Student: How does a binder hold a surface made of strand edges and glycine-rich loops, where much of the available chemistry is backbone? The target is AIR synthase from Synechococcus, possibly just one domain of it.

Target sequence: MARHAPFRITPQAAAELSRQAALTSRPGVASLELQPGRCQSRVLIIRAGVVVGEPMARTDGMTLWARQDTANQLESMHLDHHHDLRGGGFILRGPKDVQFCTCGVAFSRPSGDAGPGQ

The starting design, a 72-residue minibinder: SRRMIREVRRVLKGFLDPNSLKFRNQVRRIAHLLKEGVSAEALASMLITSVGIPEEAAKGIAKAHEREARRQ

Structure prediction before any mutation:
Amino acid sequence: MARHAPFRITPQAAAELSRQAALTSRPGVASLELQPGRCQSRVLIIRAGVVVGEPMARTDGMTLWARQDTANQLESMHLDHHHDLRGGGFILRGPKDVQFCTCGVAFSRPSGDAGPGQ
Amino acid sequence: SRRMIREVRRVLKGFLDPNSLKFRNQVRRIAHLLKEGVSAEALASMLITSVGIPEEAAKGIAKAHEREARRQ
Repeated sequence: MARHAPFRITPQAAAELSRQAALTSRPGVASLELQPGRCQSRVLIIRAGVVVGEPMARTDGMTLWARQDTANQLESMHLDHHHDLRGGGFILRGPKDVQFCTCGVAFSRPSGDAGPGQ
Repeated sequence: SRRMIREVRRVLKGFLDPNSLKFRNQVRRIAHLLKEGVSAEALASMLITSVGIPEEAAKGIAKAHEREARRQ
């Protein structure tokens, strides 16, 4: 079966990551990690200027790094960023069947099996 | 975690108008993030990078979060 859409970021997200990474010792890179959250959710941790795992995506002068299992879990998703009067920040987006948290950077997939508890 | 929400509001008042829409939305966003139960280190990083609050304020919230987690 062909790969689903790889993880990507919008130009707005790339620009903000670039701004943040430029304040570090490693401009042009950022890492993405997933930590378990409550009730089988996953929380996206973004670190500008940090290299972890392998290159996952390259856009607008930014290279995103992640471990392979993280990249697999983010398949078909993308990272956006917006500034508005309702609050700014990074927003993770993806397929309609994924439930995204109001915090903007956490999600749970509807068919995830974590054992006997649903 | 009413205690944590009070601390978040106190910290944000230092640089955001508490009557603004941005203040209310940022409090709500951080409250939802706190419910996910990430480590204090991850929380500090996310507050700085994803929410965009000053580093000292983010570290203060993360430290309070760590203290609260140990009470449980």

Tutor: Exposed backbone offers hydrogen bonds, which depend on precise geometry, while nearby nonpolar side chains offer packing. Every structure and binding outcome here comes from computation rather than experiment. We compare each design with the reference, the best one so far.

Student: In the binder's second helix, R29 hydrogen-bonds to the backbone of target G88, F90 and C103. In its third, E41 grazes target R47. Briefly: R29K/E41A and binding?

Tutor: Impairs it, in the prediction, and no reliable pose emerges. Lysine probably cannot bridge several backbone groups as arginine's broad guanidinium does, though E41A may contribute.

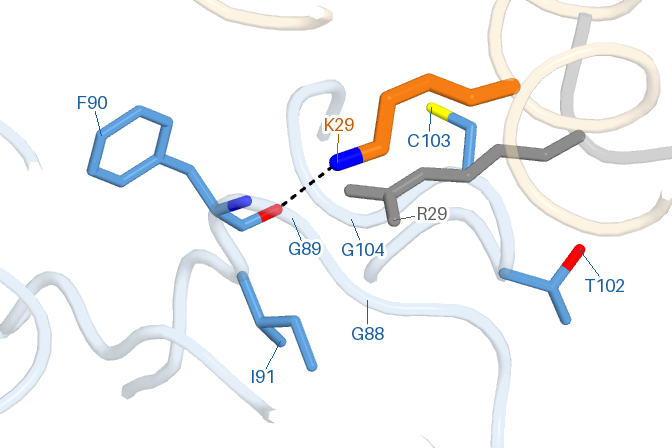
R29K near target G88, F90 and C103, with the old side chain gray, the new one orange and target residues blue. In every panel, a dashed line is a polar contact in that particular model; the description keeps to bonds found in a majority of the models.

Student: Binder L21 rests on target R86. Binder E36 hydrogen-bonds to target S41 and the R38 backbone, and packs against V43 and A106. If we make L21A/E36M, do we lose affinity?

Tutor: No, predicted affinity is kept, but without a gain the reference stays. A21 still touches R86. M36 trades the side-chain hydrogen bonds for a backbone one with R38 and keeps the packing, so a charge seems dispensable here.

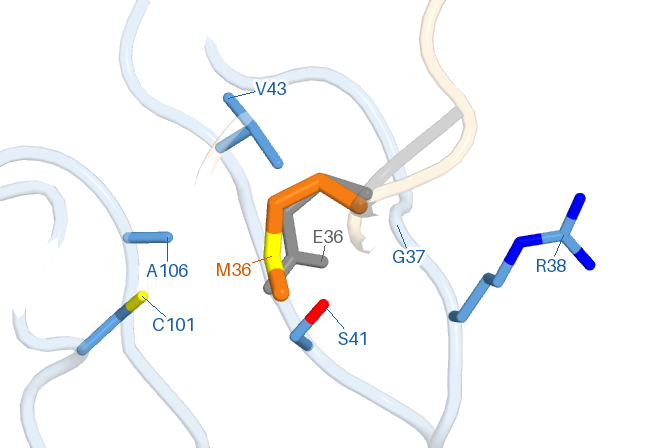
E36M beside target R38, S41, V43 and A106.

Student: Binder T49, in the third helix, bonds through its backbone to target Q20 and through its hydroxyl to the target's I46 backbone. Does T49K improve binding, or is it a liability?

Tutor: It's a serious predicted liability, leaving no dependable pose. A long, charged side chain may not fit where threonine sits against the strand.

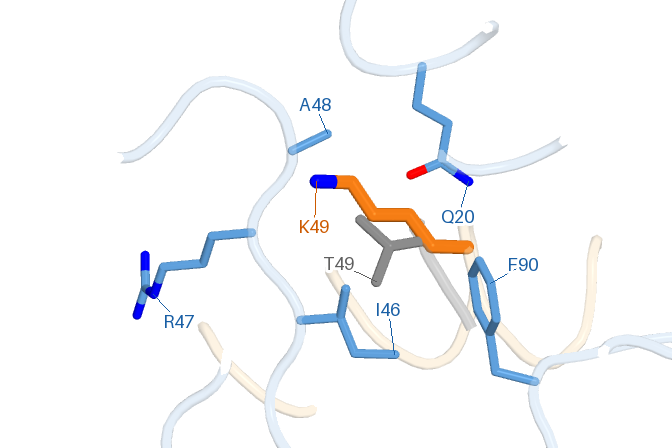
T49K near target Q20, I46 and R47.

Student: On that helix, A42 packs against target I45, and S45 only brushes target I45, I46 and R47. Would A42S/S45H tighten or loosen the grip?

Tutor: Tighten it greatly, the model says, and this becomes the reference. S42 hydrogen-bonds to target Q35, while H45 bonds to the target's I46 backbone and lies against R47. Binder T49 loses its bond to I46, but binder R28 and H32 gain contacts with target T102 and C101. The new polar links plausibly help, though neither change can take the credit alone.

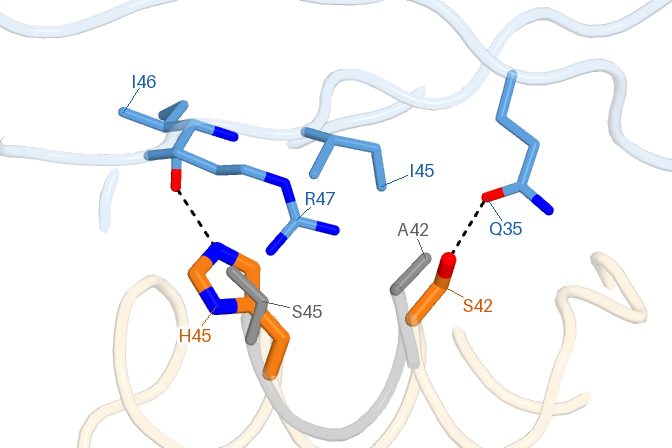
A42S/S45H with target Q35, I45, I46 and R47.

Student: Binder E36 bonds to target R38 and S41, and H45 has those new contacts. How would you rate E36K/H45E?

Tutor: Most likely very harmful: the prediction finds no convincing pose. Lysine cannot accept hydrogen bonds as glutamate does, and glutamate cannot donate one as histidine can. Either could be responsible.

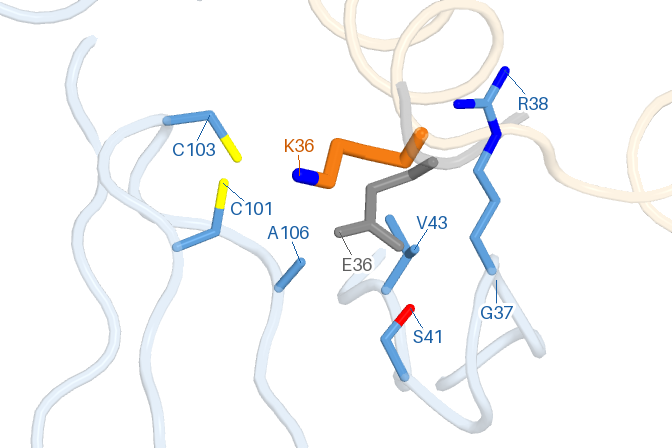
E36K beside target R38, S41 and V43.

Student: Binder K22, in the second helix, leans on target G87. What is the impact of K22E on binding strength?

Tutor: Predicted strength drops sharply. E22 leaves G87 and only skims target R86. Lysine's long chain may suit this loop better, or the negative charge may be unwelcome, but so small a contact change hardly explains the size of the loss.

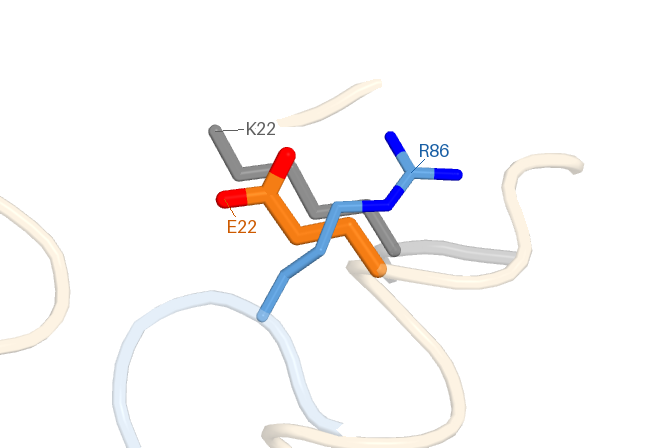
K22E near target R86, with the old binder laid onto the new pose.

Student: Besides K22 on target G87, there is binder S50, which shares a backbone hydrogen bond with target F90. Briefly: K22W/S50W and binding?

Tutor: Impairs it severely, by prediction, with no trustworthy pose. Where backbones meet this closely, tryptophan probably lacks room, although the ring at 22 could also be at fault.

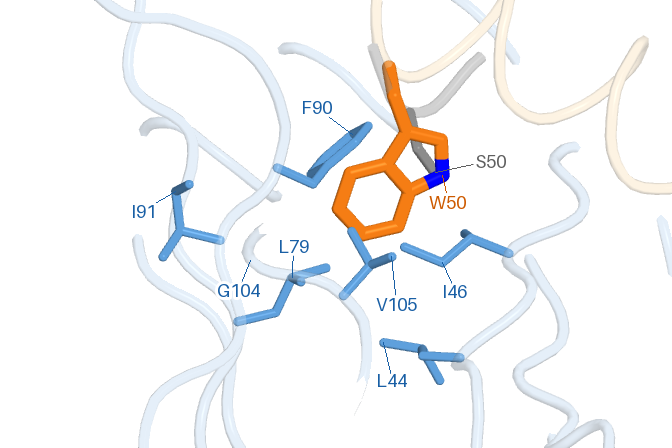
S50W among target L44, I46, F90 and V105.

Student: Binder N25 has no steady contact in this reference, and T49 keeps its backbone bond to target Q20. With N25L/T49L, do we lose affinity?

Tutor: Yes, computed affinity falls steeply, and the pose becomes uncertain. Leucine may be too bulky at 49, as lysine may be, but I can't separate that from N25L.

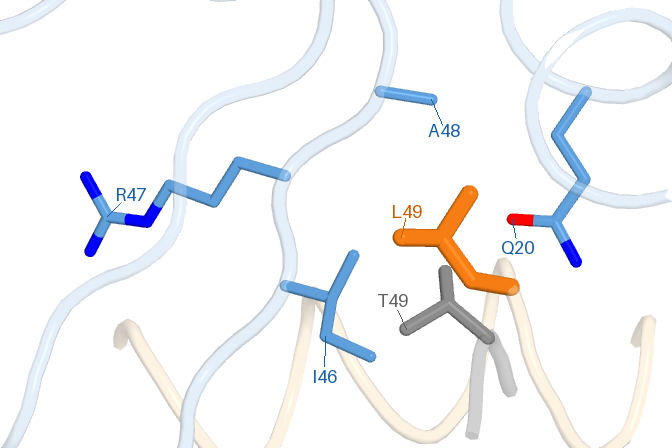
T49L near target Q20, I46 and R47.

Student: Take binder E36, on target R38 and S41, together with T49, on Q20. Does E36K/T49D improve binding, or is it a liability?

Tutor: A major liability in the model, again without a settled pose. Lysine puts a positive charge near target R38, and aspartate may bury a negative one against the strand. Both designs containing E36K fare badly, but neither isolates it.

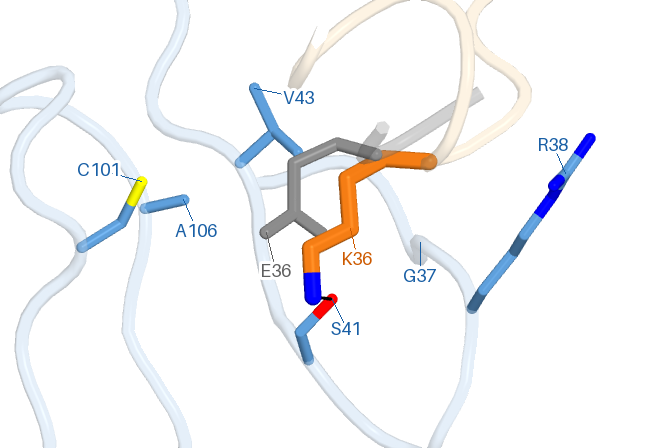
E36K with target R38, S41 and A106.

Student: Binder S50 meets target F90 backbone to backbone. Would S50D tighten or loosen the grip?

Tutor: Loosen it considerably, as modelled. The bond survives and D50 touches target V105, but binder H32 loses contact with target C103. A carboxylate is probably costly to bury in these nonpolar surroundings. Together with the tryptophan design, that suggests a place for something small and neutral.

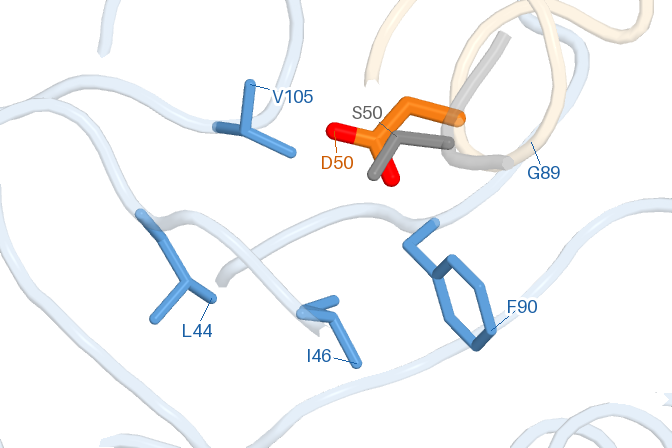
S50D among target L44, F90 and V105.

Student: Next door, binder V51 lightly touches target G88 and G89. Rate V51S.

Tutor: Harmful, most likely, according to the prediction. S51 makes no lasting target contact. Valine may shield the glycine loop or support the binder's own fold; its faint contacts don't settle which.

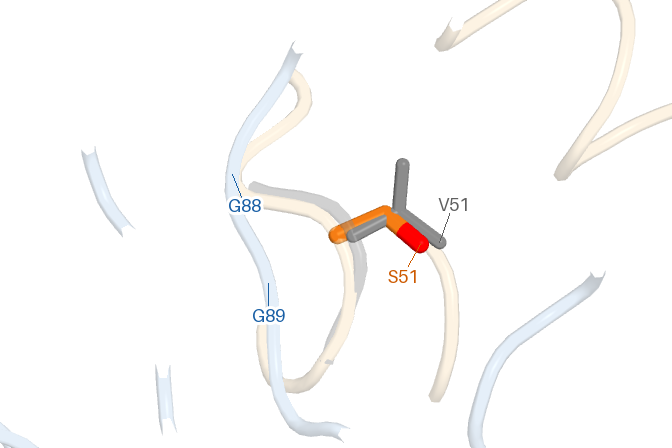
V51S beside target G88 and G89.

Student: Binder E36 bonds to target S41 and the R38 backbone, and packs on V43 and A106. What does E36Q do to binding strength?

Tutor: Computed strength increases, and Q36 joins the reference. The contacts are unchanged, so they don't explain the gain. Perhaps an amide keeps the hydrogen bonds while costing less to pull out of water, which fits neutral methionine being tolerated too.

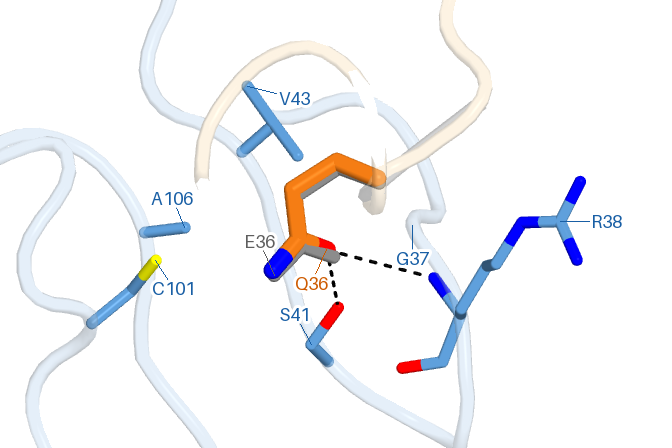
E36Q with target R38, S41, V43 and A106.

Student: Binder T49 still bonds to target Q20 through its backbone. Briefly: T49V and binding?

Tutor: Impairs it heavily, and no credible pose is predicted. Valine nearly matches threonine's shape, so bulk cannot be the whole story at 49. The hydroxyl seems important, although it has no steady target bond in this reference to show why.

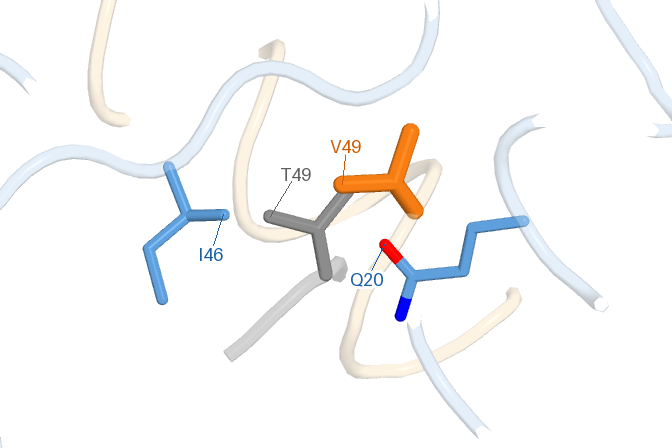
T49V near target Q20 and I46.

Student: Binder L21 now just grazes target L85 and R86, while binder M46 packs against target V43, I45 and V105. If we make L21P/M46I, do we lose affinity?

Tutor: No, we gain predicted affinity, and both changes carry forward. P21 rests on R86, binder I46 keeps only the I45 contact, and binder S50 now packs against target F90. Proline may steady the start of its helix, or the compact isoleucine may let the surfaces settle together. The pair doesn't tell us which.

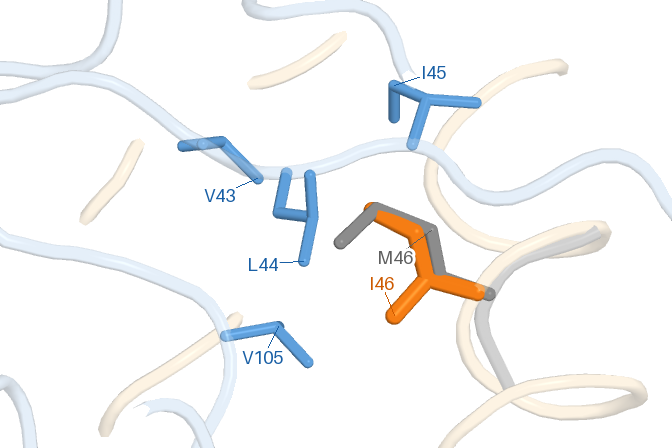
M46I near target V43, I45 and V105.

Student: Binder K22 now shares a backbone bond with target L85 and lies along R86 and G87. Binder Q26 brushes target G88. Does K22M/Q26R improve binding, or is it a liability?

Tutor: Neither; it's predicted to be neutral, so the reference stands. M22 touches target D84 and L85. R26 forms a salt bridge with D84, bonds to the G87 backbone and packs on G88. However, the L85 bond goes, and binder P21 and N25 stop packing on R86, so gains and losses may cancel.

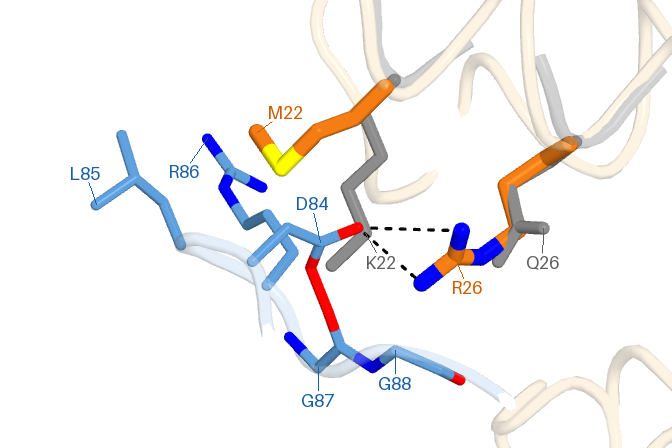
K22M/Q26R along target D84, L85, R86, G87 and G88.

Student: Binder L33, in the second helix, sits against target C103. Would L33F tighten or loosen the grip?

Tutor: Loosen it markedly, in the calculation. F33 keeps C103 and reaches V105, but binder R29 loses its bond to target F90, K22 its bond to L85, and P21 its contact with R86. The larger ring probably nudges the helix out of position.

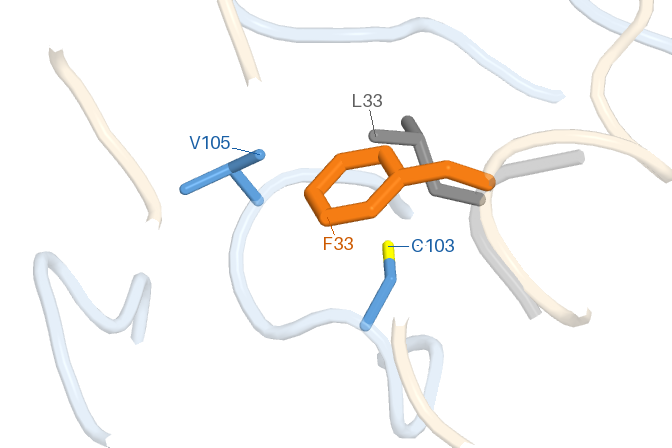
L33F against target C103 and V105.

Student: Binder K35 hardly reaches target R38. How do you rate K35Q?

Tutor: Neutral, most likely, in the model, and it isn't kept. Glutamine is just as marginal there, with only small contact shifts at the far end of the helix. This position probably faces mostly solvent.

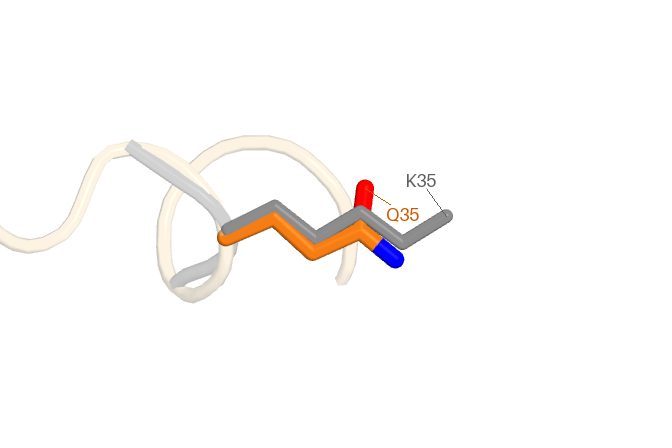
K35Q, with no target residue close enough to be drawn.

Student: Binder R29 bonds to the backbone of target G88, F90 and C103, and both it and L33 pack on C103. What is the impact of R29E/L33Q?

Tutor: Expected binding strength decreases drastically, with no reliable pose. Glutamate cannot donate hydrogen bonds to backbone carbonyls, and glutamine makes a nonpolar contact polar. Either or both could explain it.

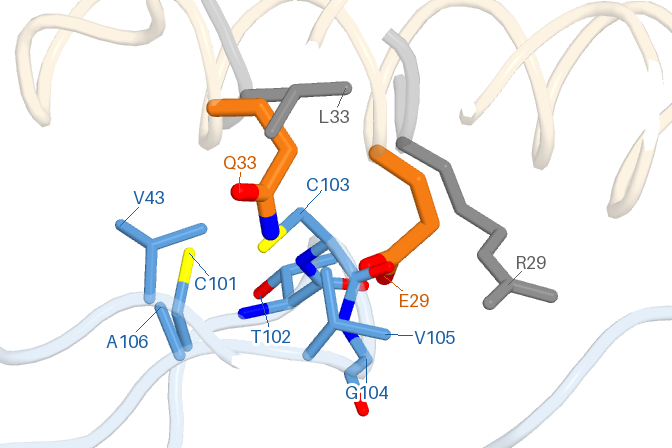
R29E/L33Q near target V43, C103 and V105, with the variant laid onto the earlier design's pose.

Student: Which design comes out best, and what does this target want?

Tutor: The one carrying L21P/E36Q/A42S/S45H/M46I, predicted to bind far better than the start, with a confidently modelled interface.

Its sequence: SRRMIREVRRVLKGFLDPNSPKFRNQVRRIAHLLKQGVSAESLAHILITSVGIPEEAAKGIAKAHEREARRQ

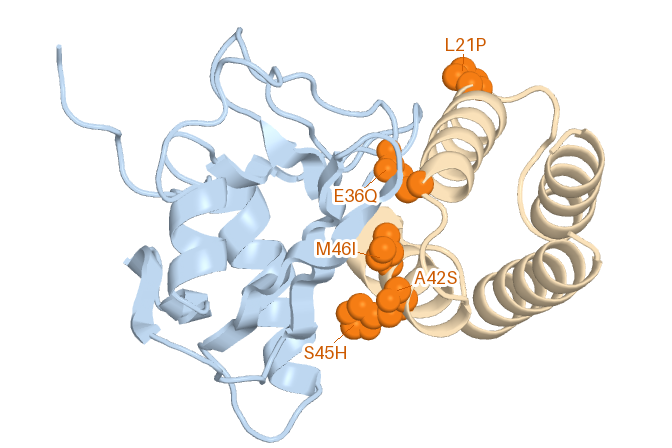
The whole final complex, with the target pale blue, the binder pale orange and side chains that differ from the start as orange spheres.

Tutor: The predictions favor a binder that satisfies the target's exposed backbone and packs closely without crowding. On the second helix, that means arginine at 29 bridging target G88, F90 and C103, though it is only ever replaced alongside another change. H32 and a leucine at 33 cover C103, and a neutral amide at 36 serves target R38 and S41. P21, K22 and N25 line the loop around target R86.

On the third helix, they favor the polar pair S42 and H45, facing target Q35 and the I46 backbone, and a nonpolar residue at 46 against target I45. Threonine is preferred at 49, small neutral serine at 50, and valine over serine at 51.

They argue against acids at 22 or 50, an aromatic ring at 33, and replacing T49, even with valine. Lysine at 36 and tryptophan at 50 are suspect too, on paired evidence only. An added contact seems to help only when the existing hydrogen-bond network stays largely in place.